# Substitutions in a nanobody against a bacterial PIN domain nuclease

Target, a bacterial PIN domain nuclease: MIHLDTHVLAWLAGGHQSRIPAPVLDRIESEQVTYSPMARLELSYLHEIGRIAHPADRVLSHLRRTIGAGEDGTAFPDVVEEACRLEWTRDPFDRLIAAQAIAAGCPLATGDRILREALPDHTVWGPTSQK

Starting nanobody, numbered sequentially along its chain: EVQLLESGGGEVQPGGSLRLSCAASGFRMGIQRLSWYRQAPGKQREWVSYITKGGDTGYAESVKGRFTISRDNAKNTLYLQMSSLRAEDTAVYYCAKGGLNLLPEDDDEAYLVWGQGTLVTVKP

The predicted pose of the binder on its target:
Amino acid sequence: MIHLDTHVLAWLAGGHQSRIPAPVLDRIESEQVTYSPMARLELSYLHEIGRIAHPADRVLSHLRRTIGAGEDGTAFPDVVEEACRLEWTRDPFDRLIAAQAIAAGCPLATGDRILREALPDHTVWGPTSQK
Amino acid sequence: EVQLLESGGGEVQPGGSLRLSCAASGFRMGIQRLSWYRQAPGKQREWVSYITKGGDTGYAESVKGRFTISRDNAKNTLYLQMSSLRAEDTAVYYCAKGGLNLLPEDDDEAYLVWGQGTLVTVKP
């Protein structure tokens, strides 16, 4: 199972797979795809400010039909407990999206450099660094 | 850019077989649901078959047992094996994927991205 951040969800919905690295596309192809409710809220925000043409419901039902993407159901208090440990960010979207993936025991696909550097064992974008 | 290119159509006698191909570029077909549609002269486009990311398939009742959808993810190619062809199968066949225009300047409707189609003619 792999979690997708808001940008990856939007790129898949809009047909922009070329913006997604091959290692992430490999996992999307082979695994169940999931996302945080916080990513749904961020898509709603992007629609409100005119960055995307469709409401979050429309984008996510399209992804459910086309790629089988589902929303993660980990209890919000457990997600918040993980989020409280992520003191290196003040961005509530990034913080809760990353926390959702950690609480679910799943990696997060994200191109965000801050997330990737802070959570190298919990994020996927390109080749994994070996210790 | 996403592109779909159908091929393999032609003329065939009743009871014959054809294999249609759909070459895809600009996306990985293995990560999403794909479909075949067809349009007979003077008719509306109708759904024929789908294949999901997980490999589950479905067929319109009119083709069930005669047509088989498959794909080769390594070649990024979708197939439709057609057998026991009948005159009513005469149509232009299209492969399709779901699309959503996400930018505000694009068409606001959900749509199917289509290829150019390939003509299948089953002689009377």
């Amino acid at each position: 199972m792999i979690h997708l951040d808001t940008h990856v969800l939007a790129w898949l919905a809009g047909g922009h797979q070329s913006r997604i690295p091959a290692p992430v596309l490999d996992r999307i192809e082979s695994e169940q795809v999931t996302y945080s409710p916080m990513a749904r809220l961020e898509l709603s925000y992007l629609h409100e400010i005119g960055r995307i043409a469709h409401p979050a419901d429309r984008v996510l039902s399209h992804l459910r039909r086309t790629i089988g993407a589902g929303e993660d159901g980990t209890a919000f208090p457990d997600v918040v407990e993980e989020a409280c440990r992520l003191e290196w960010t003040r961005d509530p979207f990034d913080r809760l999206i990353a926390a959702q993936a950690i609480a679910a025991g799943c990696p997060l696909a994200t191109g965000d450099r801050i997330l990737r550097e802070a959570l190298p064992d919990h994020t996927v974008w390109g080749p994994t660094s070996q210790k | 850019e996403v592109q779909l290119l159908e091929s393999g159509g032609g003329e065939v006698q009743p009871g014959g077989s054809l294999r249609l191909s759909c070459a895809a570029s600009g996306f990985r077909m293995g990560i999403q649901r794909l479909s075949w549609y067809r349009q007979a002269p003077g008719k509306q486009r109708e759904w024929v078959s789908y294949i999901t990311k997980g490999g589950d398939t479905g067929y319109a009742e009119s083709v069930k047992g005669r047509f088989t959808i498959s794909r080769d993810n390594a070649k990024n190619t979708l197939y439709l094996q057609m057998s026991s062809l009948r005159a009513e199968d005469t149509a232009v066949y299209y492969c399709a994927k779901g699309g959503l225009n996400l930018l505000p300047e694009d068409d606001d409707e959900a749509y199917l991205v289509w290829g150019q189609g390939t003509l299948v003619t089953v002689k009377p």

All structures and changes in binding described here are computed predictions, and none has been checked by measurement.

## Variant 1: p.Arg28Val

When p.Arg28Val is applied, predicted binding weakens. Arg28, in the binder's CDR1 loop, forms salt bridges with target Asp26 and Glu29, rests against Leu25 and makes a backbone hydrogen bond to Gln17. The variant cannot be placed reliably on the target, plausibly because valine lacks the charge and reach to pair with those acids. The starting sequence remains the working design.

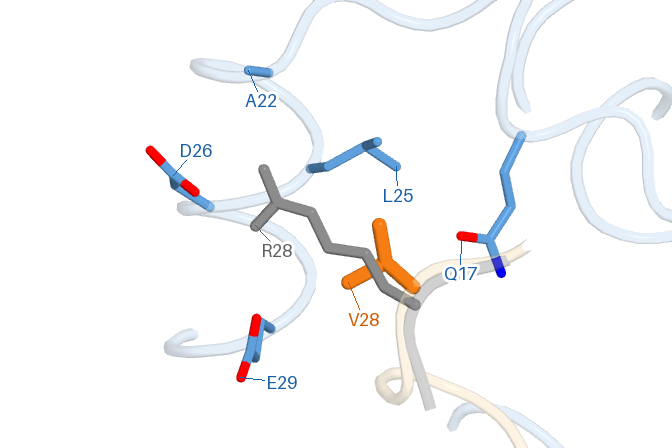
Substitution p.Arg28Val is overlaid on the earlier pose, with the old side chain gray, the new one orange, and target residues, including Asp26 and Glu29, blue. Throughout, dashed lines are the polar contacts of just the one model drawn; the text follows the consensus of the predictions, so the two can differ.

## Variant 2: p.Leu102Trp + p.Pro104Leu + p.Asp108Thr

After p.Leu102Trp + p.Pro104Leu + p.Asp108Thr, the nanobody is expected to bind more loosely. In its CDR3 loop, Leu102 fits against target Ala10, Gly14 and Ile52, while binder Pro104 only grazes the surface and Asp108 makes no lasting contact. No dependable binding arrangement emerges. Tryptophan may be too bulky, but its effect cannot be separated from the others.

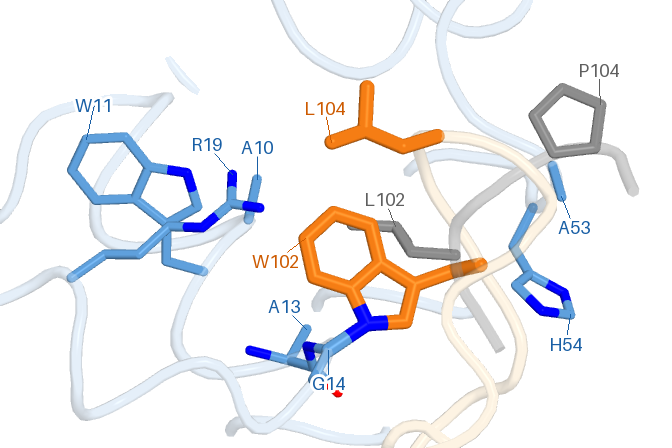
Substitutions p.Leu102Trp + p.Pro104Leu appear with target Ala10, Gly14 and Ala53.

## Variant 3: p.Arg28Tyr

The model suggests that p.Arg28Tyr leaves affinity lower than before. The variant's placement is uncertain. Tyrosine is longer than valine but cannot form salt bridges with target Asp26 and Glu29, so size alone seems insufficient.

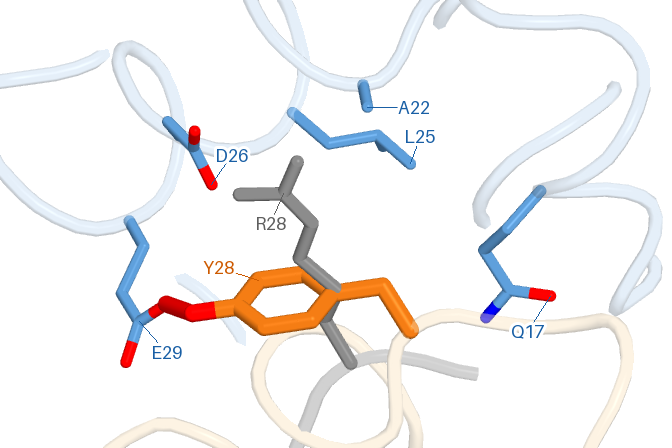
Substitution p.Arg28Tyr appears with target Leu25, Asp26 and Glu29.

## Variant 4: p.Leu100Glu

The predicted effect of p.Leu100Glu is reduced target engagement. Binder Leu100, in CDR3, nestles among target His54, Arg58, Val59 and His62. Glutamate yields no trustworthy structure of the complex. Despite the nearby arginine, partly burying a charge here probably costs more than it returns.

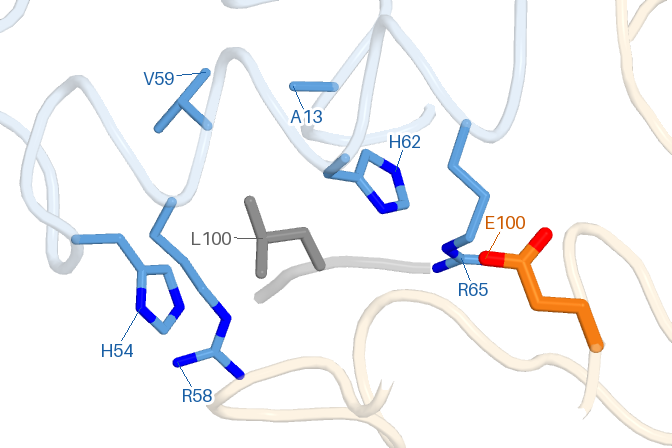
Substitution p.Leu100Glu is overlaid on the earlier pose beside target His54, Arg58, Val59 and His62.

## Variant 5: p.Arg28Thr + p.Gln32Tyr + p.Pro104Gly

If p.Arg28Thr + p.Gln32Tyr + p.Pro104Gly is tested, it is expected to come out behind the working design. Together these remove the binder's Arg28 salt bridges, enlarge a CDR1 residue lying against target Thr66, and may loosen CDR3. The new contacts are unresolved. Losing arginine could suffice, although the other substitutions may contribute.

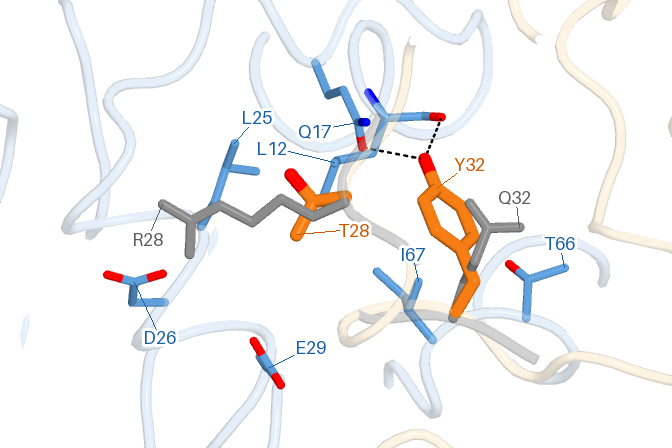
Substitutions p.Arg28Thr + p.Gln32Tyr appear with target Asp26, Glu29 and Thr66.

## Variant 6: p.Arg28Asn

With p.Arg28Asn, modelled binding weakens. Asparagine can form hydrogen bonds but is short and neutral, and the variant finds no convincing placement. Polarity apparently cannot replace a positive charge beside the target's acidic helix.

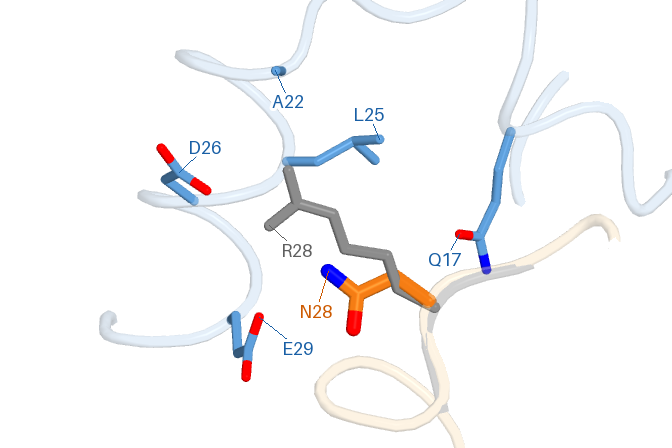
Substitution p.Arg28Asn is overlaid on the earlier pose beside target Asp26 and Glu29.

## Variant 7: p.Arg28Ile

When p.Arg28Ile is applied, binding is predicted to weaken. Isoleucine could in principle cover target Leu25, but no reliable arrangement supports this. Hydrophobic surface seems a poor exchange for the salt bridges.

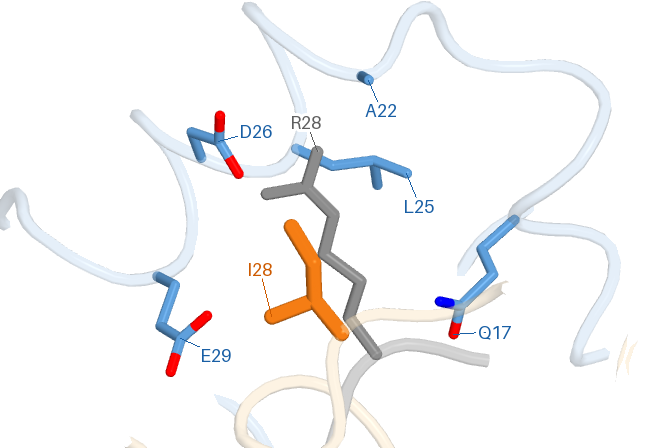
Substitution p.Arg28Ile appears with target Leu25, Asp26 and Glu29.

## Variant 8: p.Gly98Glu

After p.Gly98Glu, the nanobody is expected to bind far more tightly. Its CDR3 glycine only brushes target His62 and Thr66. Glutamate forms a salt bridge with target Arg65 and lies against Thr66, so the gain probably comes from engaging a helical surface that glycine cannot reach. This variant becomes the working design.

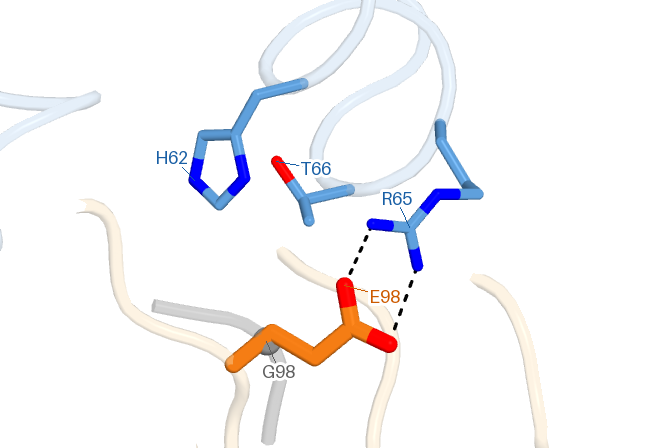
Substitution p.Gly98Glu appears with target His62, Arg65 and Thr66.

## Variant 9: p.Gly30Tyr + p.Lys53His + p.Leu102Tyr

The model suggests that p.Gly30Tyr + p.Lys53His + p.Leu102Tyr leaves affinity far lower than before. Binder Gly30, in CDR1, skims target Glu29. Binder Lys53, in CDR2, hydrogen-bonds to the backbone of target Ile28 and Glu31, and binder Leu102 sits against target Ala10 and Gly14. Histidine may fall short and the tyrosines may crowd the interface, but without a credible complex the cause remains open.

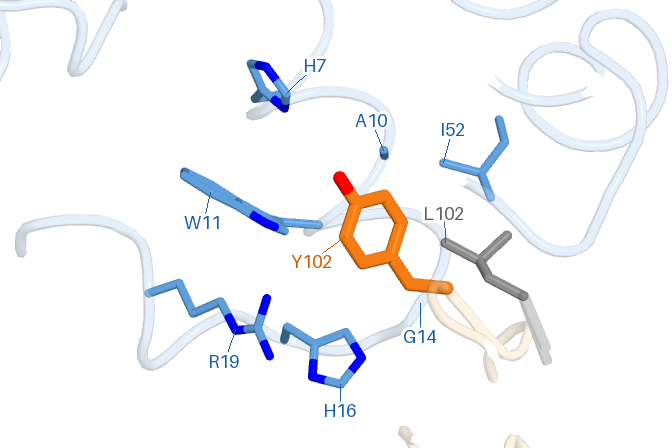
Substitution p.Leu102Tyr appears with target Ala10, Gly14 and Ile52.

## Variant 10: p.Gly30Tyr + p.Leu100Tyr + p.Asp108Leu

The computed effect of p.Gly30Tyr + p.Leu100Tyr + p.Asp108Leu is greatly reduced engagement. In the working design, Leu100 contacts target Ala13, His54, Val59 and His62, whereas binder Gly30 and Asp108 are peripheral. The variant cannot be positioned with confidence. Either tyrosine might fit poorly, but no substitution is isolated.

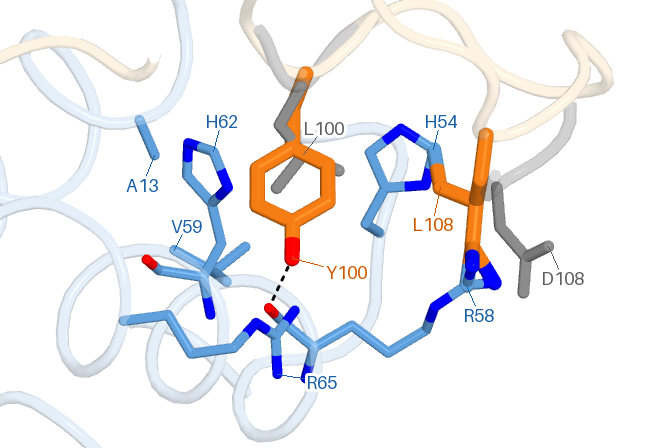
Substitutions p.Leu100Tyr + p.Asp108Leu appear with target His54, Val59 and His62.

## Variant 11: p.Pro104Gly

If p.Pro104Gly is tested, it is expected to come out about level with the working design. Proline lightly touches target Gly50 and Ala53, and glycine makes no consistent contact, so little seems at stake. Binder Arg33 also loses its close approach to the like-charged target Arg65, without evident benefit. The substitution is not kept.

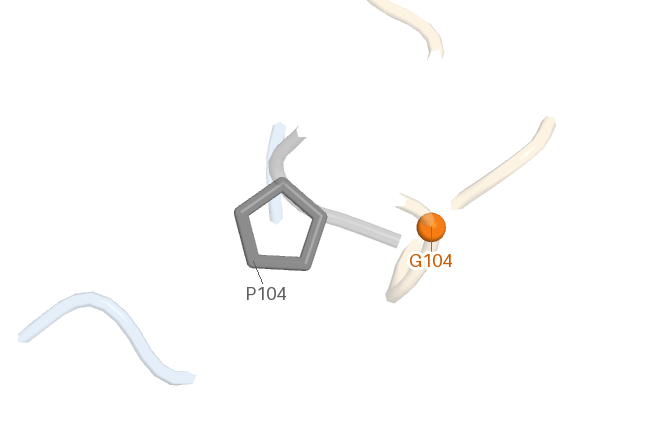
Substitution p.Pro104Gly is shown with the old binder overlaid on the new pose and no target residue near enough to draw.

## Variant 12: p.Gln32Leu

With p.Gln32Leu, predicted binding improves. Both side chains make only marginal contact with target Gln17, Thr66 and Ile67. Elsewhere, binder Ile31 gains packing against target Ile67, while binder Leu100 loses a backbone hydrogen bond with target Ala13. CDR1 may settle more favorably, although these contacts do not clearly explain the gain. Leu32 joins Glu98 in the working design.

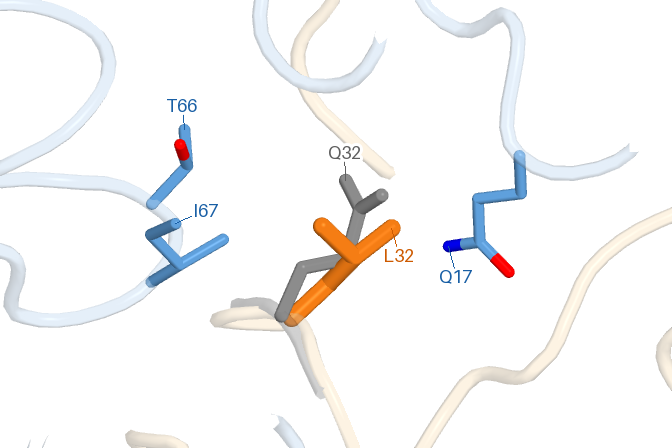
Substitution p.Gln32Leu appears with target Gln17, Thr66 and Ile67.

## Variant 13: p.Arg33Ile

When p.Arg33Ile is applied, modelled binding weakens sharply. Binder Arg33, in CDR1, lies against target Arg65 despite their like charges, and both contacts target Thr66 and shares a backbone hydrogen bond with it. Isoleucine keeps only the Thr66 packing. Binder Glu98 also loses packing against both residues, though binder Ile31 and Lys53 gain contacts. Arginine's support of this region apparently outweighs any repulsion.

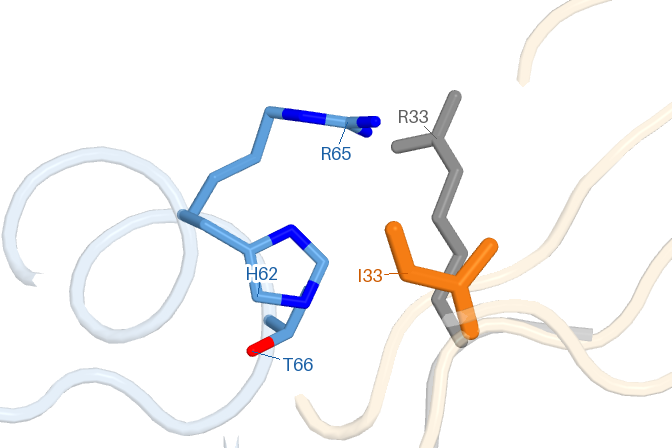
Substitution p.Arg33Ile is shown beside target Arg65 and Thr66, with the old binder overlaid on the new pose.

## Variant 14: p.Arg28Glu

After p.Arg28Glu, the nanobody is predicted to bind far more loosely. No reliable complex emerges. Charge reversal presumably turns attraction to target Asp26 and Glu29 into repulsion, consistent with the losses for neutral replacements.

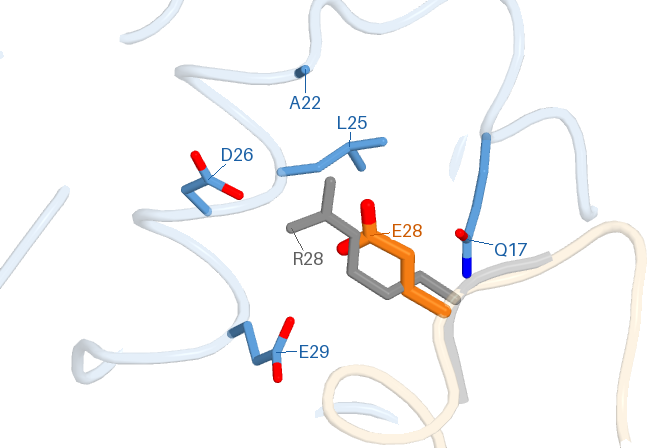
Substitution p.Arg28Glu is overlaid on the earlier pose beside target Asp26 and Glu29.

## Variant 15: p.Ile31Tyr

The model suggests that p.Ile31Tyr leaves affinity much lower than before. Binder Ile31, in CDR1, rests on target Leu25, Ile28, Glu29 and Ile67. Tyrosine keeps these partners, adds target Leu12 and Gln17, and hydrogen-bonds to Gln17. The contacts therefore do not explain the loss; strain from accommodating the larger ring is one possibility.

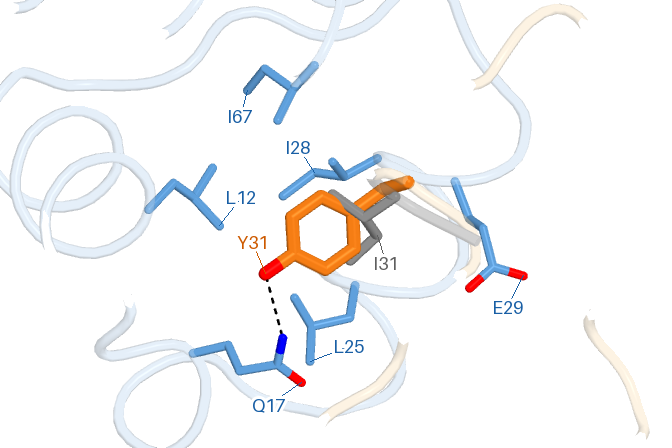
Substitution p.Ile31Tyr appears with target Leu12, Gln17, Leu25 and Ile67.

## Variant 16: p.Leu100Ser

The predicted effect of p.Leu100Ser is strongly reduced engagement. Leucine spans target His54, Val59 and His62, whereas serine reaches only His62. Binder Ile31 also exchanges target Leu25 and Ile67 for Gln17. Together with the glutamate result, this suggests that binder position 100 needs nonpolar bulk.

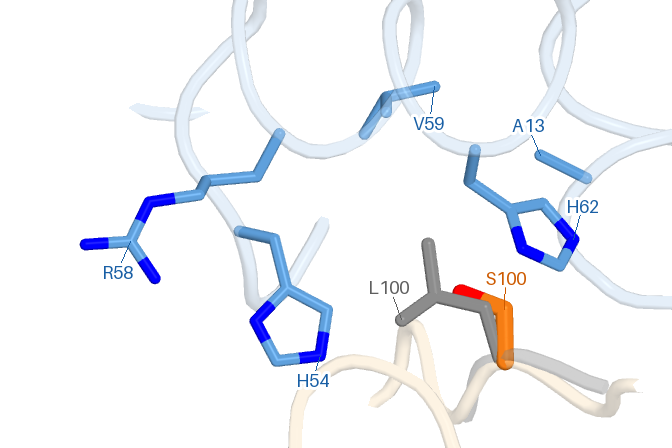
Substitution p.Leu100Ser appears with target His54, Val59 and His62.

## Variant 17: p.Leu103Asp + p.Pro104Asp + p.Asp108Ser

If p.Leu103Asp + p.Pro104Asp + p.Asp108Ser is tested, it is expected to come out ahead of the working design. Binder positions 103 and 104, in CDR3, stay at the fringe near target Ala53, while the backbone hydrogen bond at binder position 108 moves from target His54 to Arg58. Aspartates may suit this edge of the interface, but no single substitution can take the credit. All three are kept.

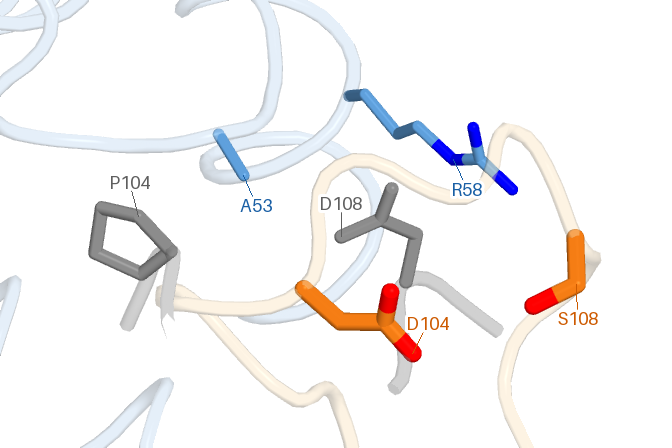
Substitutions p.Pro104Asp + p.Asp108Ser are shown beside target Ala53 and Arg58, with the old binder overlaid on the new pose.

## The resulting design and the target's preferences

The best design of the series carries p.Gln32Leu + p.Gly98Glu + p.Leu103Asp + p.Pro104Asp + p.Asp108Ser. Its predicted binding is far better than that of the starting nanobody, and its interface is modelled with confidence.

Final sequence: EVQLLESGGGEVQPGGSLRLSCAASGFRMGILRLSWYRQAPGKQREWVSYITKGGDTGYAESVKGRFTISRDNAKNTLYLQMSSLRAEDTAVYYCAKEGLNLDDEDDSEAYLVWGQGTLVTVKP

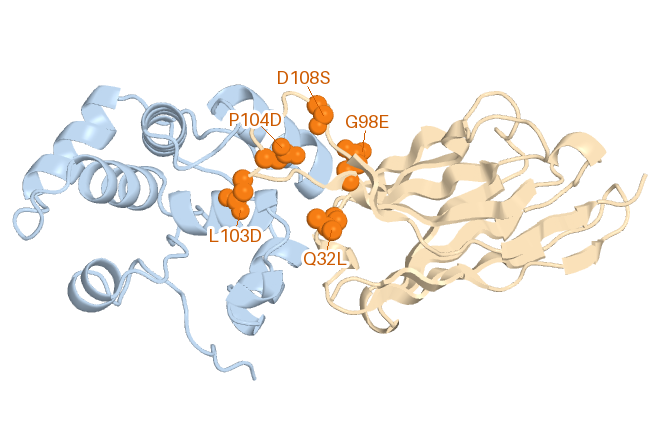
The whole final complex shows the target in pale blue, the binder in pale orange, and side chains that differ from the start as orange spheres.

The predictions favor complementary charges at two sites: binder Arg28 facing target Asp26 and Glu29, and binder Glu98 facing target Arg65. They also favor medium-sized aliphatic side chains at binder Ile31, Leu32 and Leu100, and keeping binder Arg33 against target Arg65 and Thr66. Binder Lys53 and Leu102 appear worth retaining, although they are replaced only in combinations. Binder position 104 is tolerant, and Asp103, Asp104 and Ser108 are favored as a group.

On the binder, the predictions disfavor neutral or acidic residues at position 28, glutamate or serine at 100, tyrosine at 31 and isoleucine at 33. Adding contacts or removing an apparent charge conflict does not by itself improve predicted binding.